Designing a minibinder for a bacterial DUF35 domain-containing protein

How does a small protein cover a surface that mixes oily side chains, charged groups and the exposed backbone of a β-strand? This site on a bacterial DUF35 domain-containing protein poses that problem, because burying nonpolar surface is generally favorable, while polar groups stripped of water need new partners.

The target sequence is: MTSAVEPRFYTQTWDLSYRHALGDTTSRFLAGLAEQRILGRRCPSCERVIVPARSFCDRDHTATSDWVEVATAGVVEMFTIVHEAFRGLPDPPYALAYATLDGADTALVGYVRGLDLTDLPSAVASLAVGNRVRVAFSDTPTGTAADYWFEPA

The starting binder, 88 residues long, is: GPSPKMKSLTPEEAEKALAYALLMLYKMFQLLLGEEFSPEEQREILKEFAKKKPFFYGQFPDGDIVAFEIDPENADEVVERALEILNS

Computed backbone of the complex, before any changes:
């Protein structure tokens, strides 16, 4: 038998099924994407604006408080180009980036579009750490994290 | 330039770079599900990803561009390093 995680997560994700009936914080973050907004929450202890919005501050183990809208542009902290297929994720190749959006104190992961991944040197140069990215939003939101992606600024 | 900067990584540097790559994949998966996983669930998901021997090409906190894949012999160590980063 494979791990207890495999049957529930991988199969369910591919069919767009959720393991949980979304918590209030996650639901609000996802609803924000349909409004073309990136919402975070502030930790009342360390004051960090946590994006994506989380109900708990991982650093201080306290419940988060104020909702904070952050910018839809930011700085690449790291990236990867994935060449292997994983259940529940797109067919490779695809690019992922962590970007810290202006006003946020944590990085947000997202797919990157607007790259030619058959030209790896050019794609890599576009995503170099320190470069700017902008957030684009789906015109037909599904209420999931597929509703946004990064594009080179 | 036409060729990214490549360097020989120490085993520790390679493990850390692989852990960051694996963690990015995990965080995207987590976000698509809209879920907060327990530490044990996190470990199991990362292990399933590492079993695929993912090949990565990316730039990570040290700034150097690398291409790498997880060696099955080292997969558990990469997963534990990713968990350390995730929970630090």
């Amino acid at each position: 038998m494979t791990s207890a995680v495999e049957p529930r997560f991988y199969t369910q994700t591919w069919d767009l099924s959720y393991r949980h009936a979304l918590g209030d914080t996650t639901s609000r973050f996802l609803a924000g994407l349909a409004e073309q907004r990136i919402l975070g929450r502030r930790c009342p202890s360390c004051e960090r604006v946590i994006v994506p919005a989380r109900s708990f501050c991982d650093r201080d183990h306290t419940a988060t408080s104020d909702w904070v809208e952050v910018a839809t542009a930011g700085v690449v902290e790291m990236f990867t180009i994935v060449h292997e297929a994983f259940r529940g994720l797109p067919d490779p190749p695809y690019a992922l980036a962590y970007a810290t959006l202006d006003g946020a104190d944590t990085a947000l992961v997202g797919y990157v579009r607007g790259l030619d991944l058959t030209d790896l040197p050019s794609a890599v140069a576009s995503l170099a750490v320190g470069n700017r990215v902008r957030v684009a939003f789906s015109d037909t939101p599904t209420g999931t994290a597929a509703d946004y992606w990064f594009e080179p600024a | 330039g036409p060729s990214p900067k490549m360097k020989s990584l120490t085993p520790e540097e390679a493990e850390k770079a692989l852990a960051y790559a694996l963690l990015m994949l995990y965080k995207m998966f987590q976000l698509l599900l809209g879920e907060e996983f327990s530490p044990e669930e996190q470990r199991e998901i990362l292990k399933e990803f590492a079993k695929k021997k993912p090949f990565f090409y990316g730039q990570f906190p040290d700034g150097d561009i690398v291409a790498f894949e997880i060696d099955p012999e080292n997969a558990d160590e990469v997963v534990e390093r990713a968990l350390e980063i995730l929970n630090s």

All structures and changes in binding here are computed predictions, and none is measured. Each round makes one or more swaps in the incumbent, the best binder so far.

1. Q: What happens on changing proline 54 to tryptophan and glutamine 59 to tyrosine? A: The pair ranks worse. Trp54, in a loop, reaches more target surface, but Tyr59, on the binder's strand, loses hydrogen bonds to the backbones of target Phe79 and Val129. That loss may outweigh the added packing.

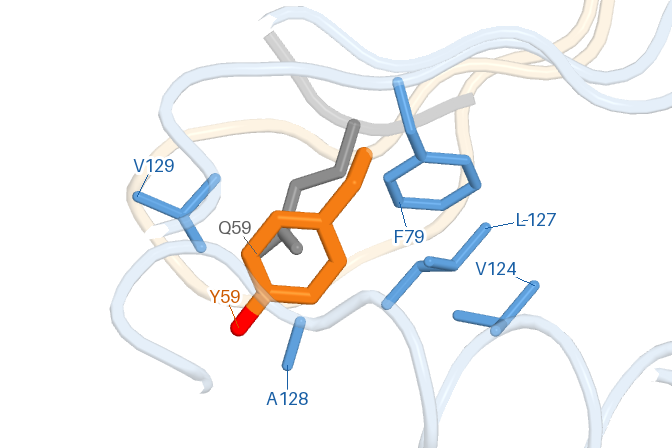
Glutamine 59 to tyrosine near target Phe79 and Val129, with the old side chain gray, the new one orange and target residues blue. Throughout, dashed lines are the polar contacts of just the one model drawn; the text counts only contacts that most of the models share.

2. Q: How about leucine 23 to phenylalanine and leucine 25 to lysine, in the first helix? A: Predicted affinity decreases. Position 23 still only grazes target Tyr98, while Lys25 keeps target Leu89 but loses Phe86. A charge probably suits this oily patch poorly.

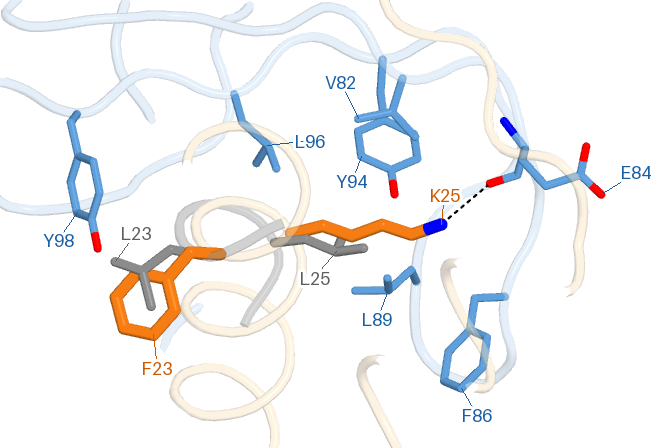
Leucine 25 to lysine and leucine 23 to phenylalanine, with target Phe86, Leu89 and Tyr98.

3. Q: What follows from lysine 27 to serine and tyrosine 57 to isoleucine? A: The pair is predicted to be beneficial, and both swaps are kept. Ser27 removes a positive charge near target Arg54 and hydrogen-bonds to target Tyr98. Ile57 preserves backbone pairing with target Ile81 but gives up contact with Leu120 and Val124. Relieved repulsion is a plausible cause, though neither swap is tested alone.

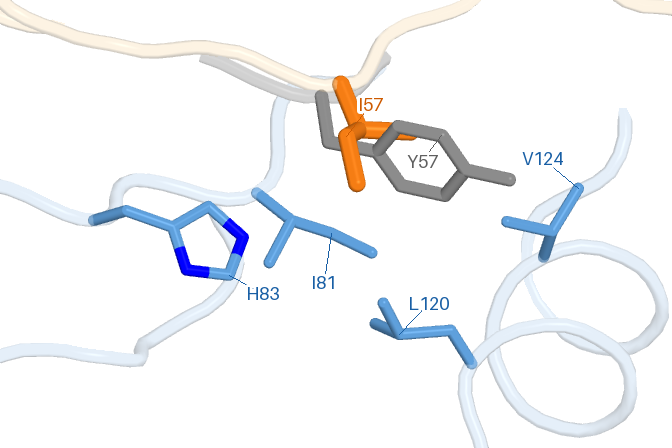
Tyrosine 57 to isoleucine, with target Ile81, Leu120 and Val124.

4. Q: How do leucine 32 to phenylalanine and glutamate 44 to methionine fare? A: They are expected to hurt. Phe32 meets target Tyr111, Ala145 and Ala146 just as leucine does, and Met44, in the second helix, finds no lasting partner. Binder Met28 loses target Leu89, but the contacts offer no clear explanation.

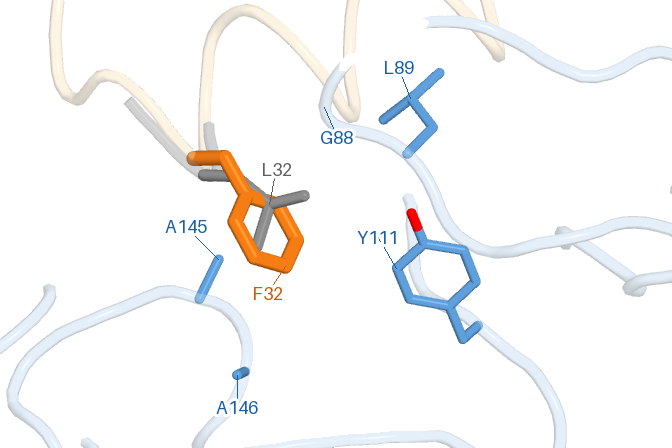
Leucine 32 to phenylalanine, with target Tyr111, Ala145 and Ala146.

5. Q: What about leucine 31 to phenylalanine with phenylalanine 55 to aspartate? A: This design ranks worse. Phe31 adds target Leu108 to its neighbors, but Asp55, on the strand, only brushes target His83, where the ring had rested. Losing that aromatic packing may cost more than the helix gains.

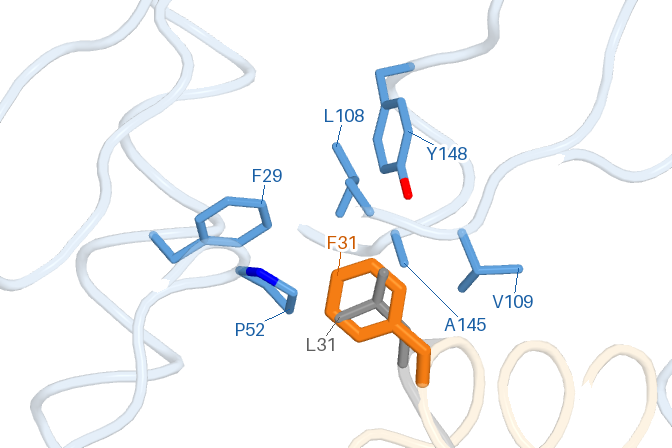
Leucine 31 to phenylalanine, with target Pro52, Leu108 and Tyr148.

6. Q: What does proline 2 to alanine do? A: It is predicted to be neutral, so the incumbent stays. Neither residue makes steady contact with the target from this loop at the start of the chain.

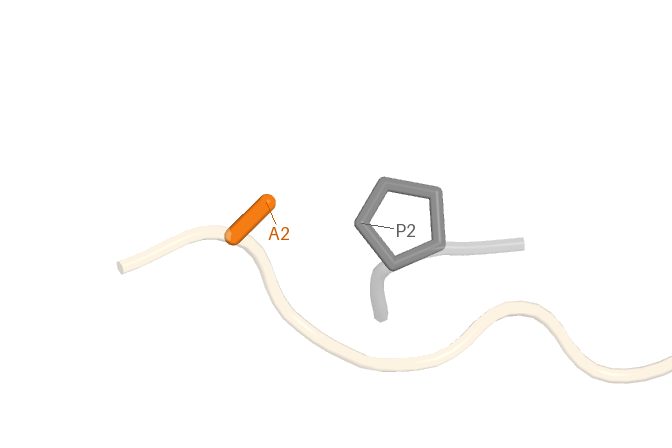
Proline 2 to alanine, with the old binder overlaid on the new pose and no target residue close enough to draw.

7. Q: And methionine 24 to leucine, in the first helix? A: Predicted affinity increases greatly, making this the new incumbent. Leu24 touches the same target residues: Met78, Phe79, Thr80, Leu96, Ala97 and Tyr98. The binder shifts, however, and its Leu23 now rests against target Trp14, Met78 and Tyr98. Branched, less flexible leucine may seat the helix better on this sheet.

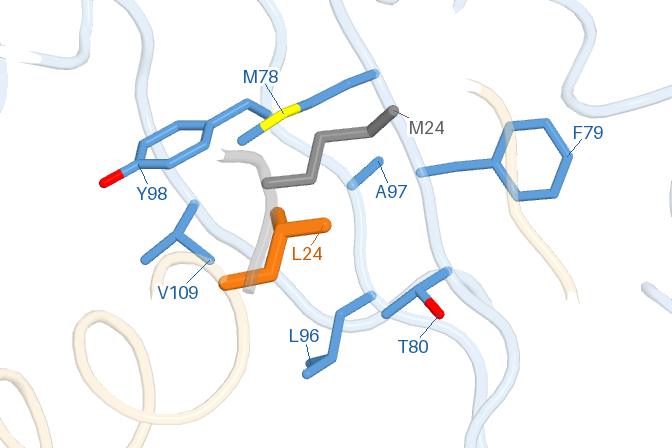
Methionine 24 to leucine, with target Met78, Thr80, Leu96 and Tyr98.

8. Q: What comes of tyrosine 20 to isoleucine and isoleucine 57 to tyrosine? A: The pair ranks far worse. Ile20 still meets target Met78, but Tyr57 loses the contact with target Leu120 and the backbone hydrogen bond to Thr80 that the incumbent now has. The binder moves, pulling its Leu23 off target Trp14 and Met78. Either swap could be responsible.

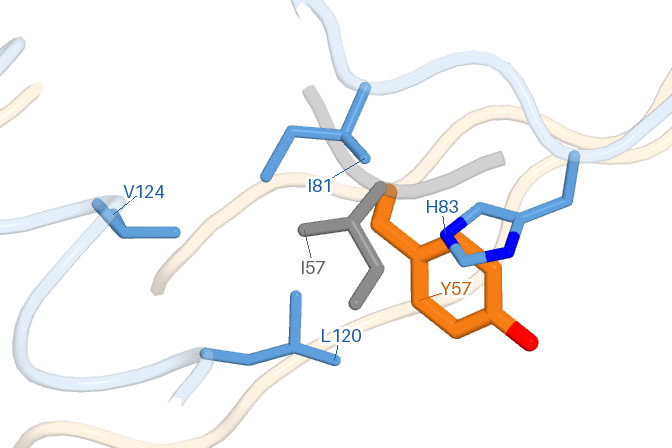
Isoleucine 57 to tyrosine, with target Ile81, His83 and Leu120.

9. Q: What if we change leucine 32 to glutamine and phenylalanine 55 to lysine? A: The combination is predicted to be deleterious. Gln32 hydrogen-bonds to target Gly88 and Tyr111 but leaves Ala145 and Ala146. Lys55 loses both packing and backbone pairing with target His83. The new polar bonds apparently fail to compensate.

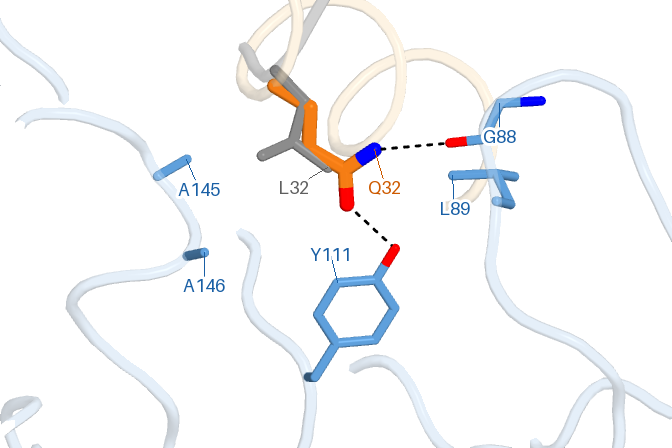
Leucine 32 to glutamine, with target Gly88, Tyr111 and Ala145.

10. Q: How do proline 2 to alanine and tyrosine 20 to asparagine compare with the incumbent? A: Predicted affinity decreases sharply. Asn20 still touches target Met78, but the binder shifts and its Leu23 loses target Trp14 and Met78. Since Ala2 is neutral in round 6, removing the large ring at position 20 is the likelier cause.

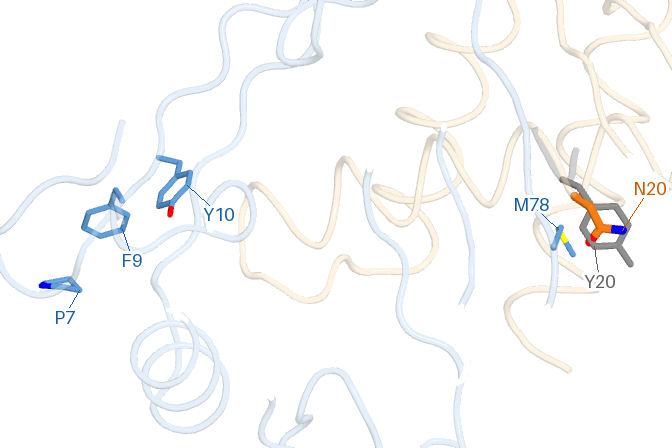
Tyrosine 20 to asparagine, with target Phe9, Tyr10 and Met78.

11. Q: What is the effect of glutamine 30 to glutamate with glutamate 35 to arginine? A: These first-helix swaps are expected to hurt badly. Glu30 gains a salt bridge to target Arg54, and position 35 trades target Leu22 for His20. The accompanying shift costs binder Leu23 and Leu24 some nonpolar contact, which may matter more.

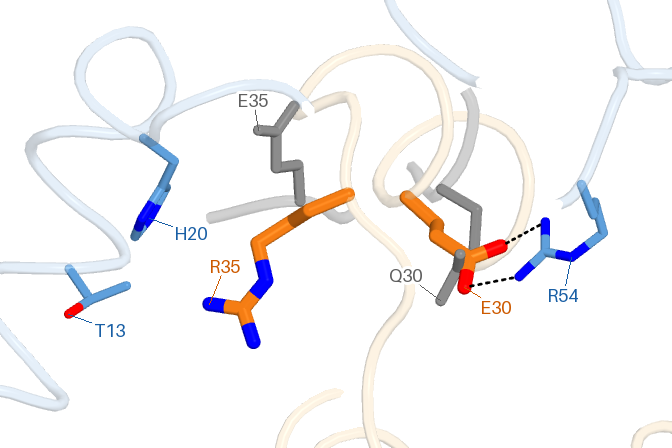
Glutamate 35 to arginine and glutamine 30 to glutamate near target His20 and Arg54, with the old binder overlaid on the new pose.

12. Q: What about phenylalanine 56 to tyrosine and leucine 86 to isoleucine? A: The design ranks far worse. Tyr56 keeps target Val82, but Ile86, in the third helix, loses target Trp14, as does binder Leu23 when the pose changes. Even conservative swaps can apparently unseat the binder, though their separate effects are unknown.

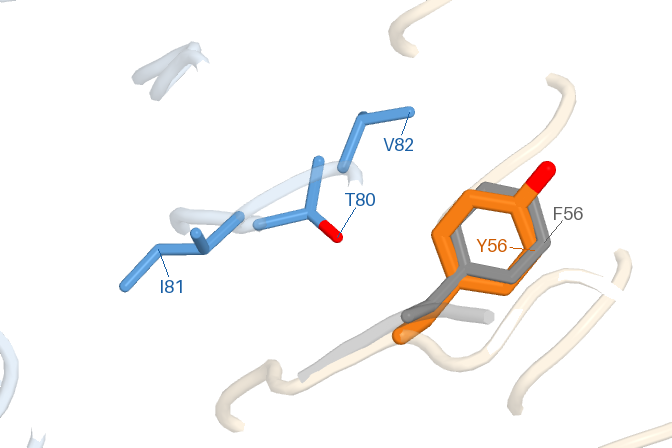
Phenylalanine 56 to tyrosine, with target Thr80, Ile81 and Val82.

13. Q: What does leucine 32 to glutamine do alone? A: It is predicted to be strongly deleterious. Gln32 again exchanges packing against target Ala145 and Ala146 for hydrogen bonds, and the binder shifts, suggesting that this patch prefers a nonpolar partner. The contacts do not explain why the pair in round 9 suffers less.

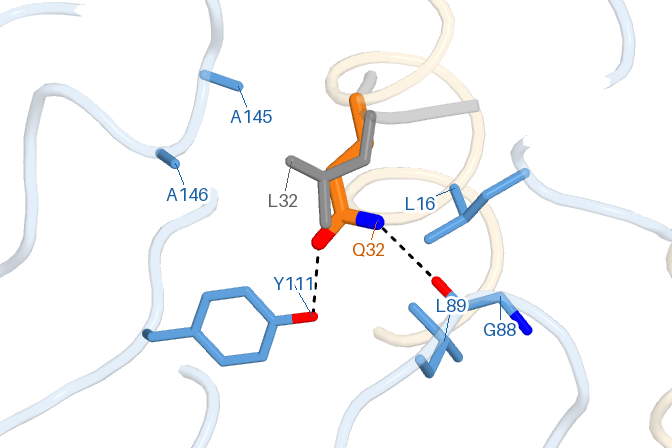
Leucine 32 to glutamine, with target Gly88, Tyr111, Ala145 and Ala146.

14. Q: And glutamine 30 to glutamate by itself? A: Predicted affinity decreases steeply. Gln30 has no steady partner, whereas Glu30 pairs with target Arg54, yet binder Leu23 again leaves target Trp14 and Met78. The salt bridge may favor a pose that fits less well overall.

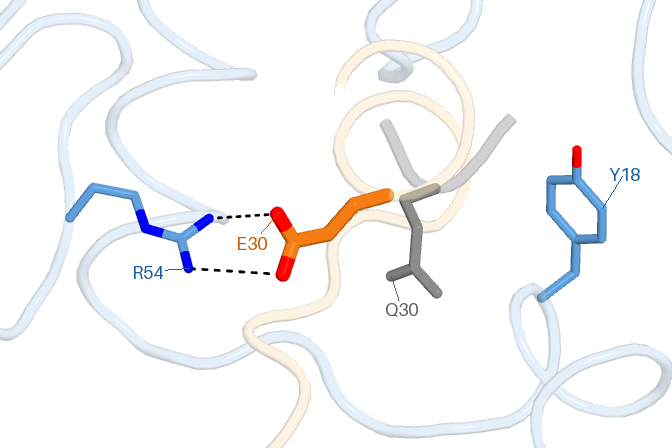
Glutamine 30 to glutamate, with target Tyr18 and Arg54.

15. Q: How do proline 2 to alanine and glutamate 15 to isoleucine fare? A: They rank about level with the incumbent and are not kept. Ala2 just grazes target Pro121, and position 15, in the first helix, has no lasting target contact either way. The contacts lost elsewhere seem to matter little.

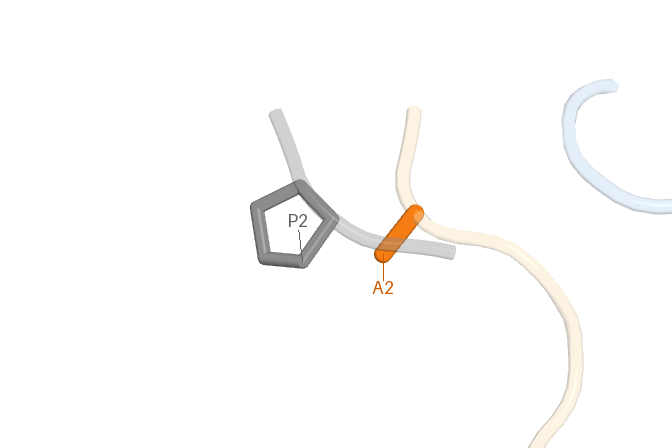
Proline 2 to alanine, with no target residue near enough to show.

16. Q: What happens with phenylalanine 55 to lysine alone? A: It is expected to hurt. Packing and backbone hydrogen bonds with target His83 disappear as the binder shifts. The ring may help hold the strand where its backbone can pair.

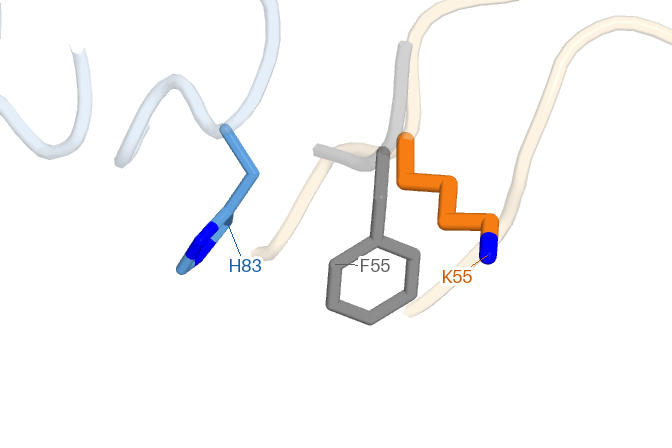
Phenylalanine 55 to lysine, with target His83.

17. Q: What does proline 2 to alanine do in the present incumbent? A: Predicted affinity is essentially unchanged, and proline stays. Position 2 still has no stable target contact, which strengthens the case that Asn20 causes the drop in round 10.

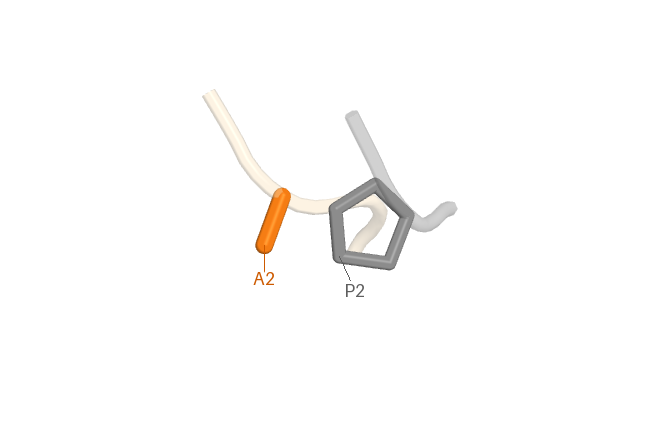
Proline 2 to alanine, with no target residue within drawing range.

18. Q: What follows from leucine 24 to arginine and glutamate 41 to leucine? A: The pair ranks far worse. The binder cannot be placed reliably, so its new contacts are unknown. Glu41, in the second helix, has no steady target partner, whereas Leu24 sits on a largely nonpolar sheet, making a bulky charge there the likelier cause.

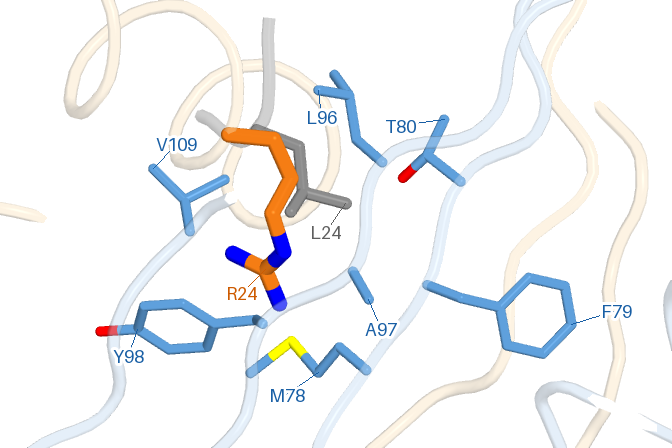
Leucine 24 to arginine, with target Met78, Leu96 and Tyr98.

The best design is the incumbent from round 7, carrying methionine 24 to leucine, lysine 27 to serine and tyrosine 57 to isoleucine. It ranks far better than the start, and its interface is predicted with confidence.

Its sequence is: GPSPKMKSLTPEEAEKALAYALLLLYSMFQLLLGEEFSPEEQREILKEFAKKKPFFIGQFPDGDIVAFEIDPENADEVVERALEILNS

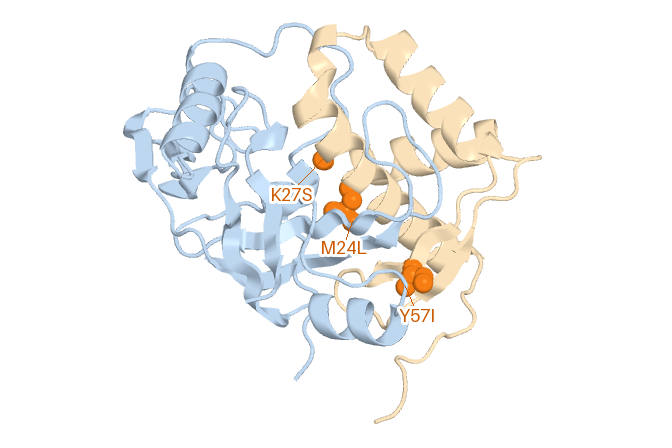
The whole final complex, with the target pale blue, the binder pale orange and side chains that differ from the start as orange spheres.

The predictions favor a binder that lays a largely nonpolar helix across the target's sheet. Leucine at binder position 24 has the clearest support, outranking methionine in a single swap. Around it, the favored design has Tyr20 against target Met78, Leu25 against target Phe86 and Leu89, and Leu32 against target Tyr111, Ala145 and Ala146. Binder Leu23 on target Trp14 and Met78 marks the preferred pose, and small, uncharged Ser27 hydrogen-bonds to target Tyr98.

They also favor a binder strand whose Phe55, Ile57 and Gln59 pair with the backbone of target His83, Ile81 and Phe79, with a ring preferred over a charge at 55. Ser27 and Ile57 are supported only as a pair, and position 2 tolerates alanine.

Single swaps argue against glutamine at binder position 32, lysine at 55 and glutamate at 30. Paired swaps suggest avoiding positive charge at 24 or 25 and smaller side chains at 20. At this site, a new hydrogen bond or salt bridge is not expected to help if it disturbs the helix's packing.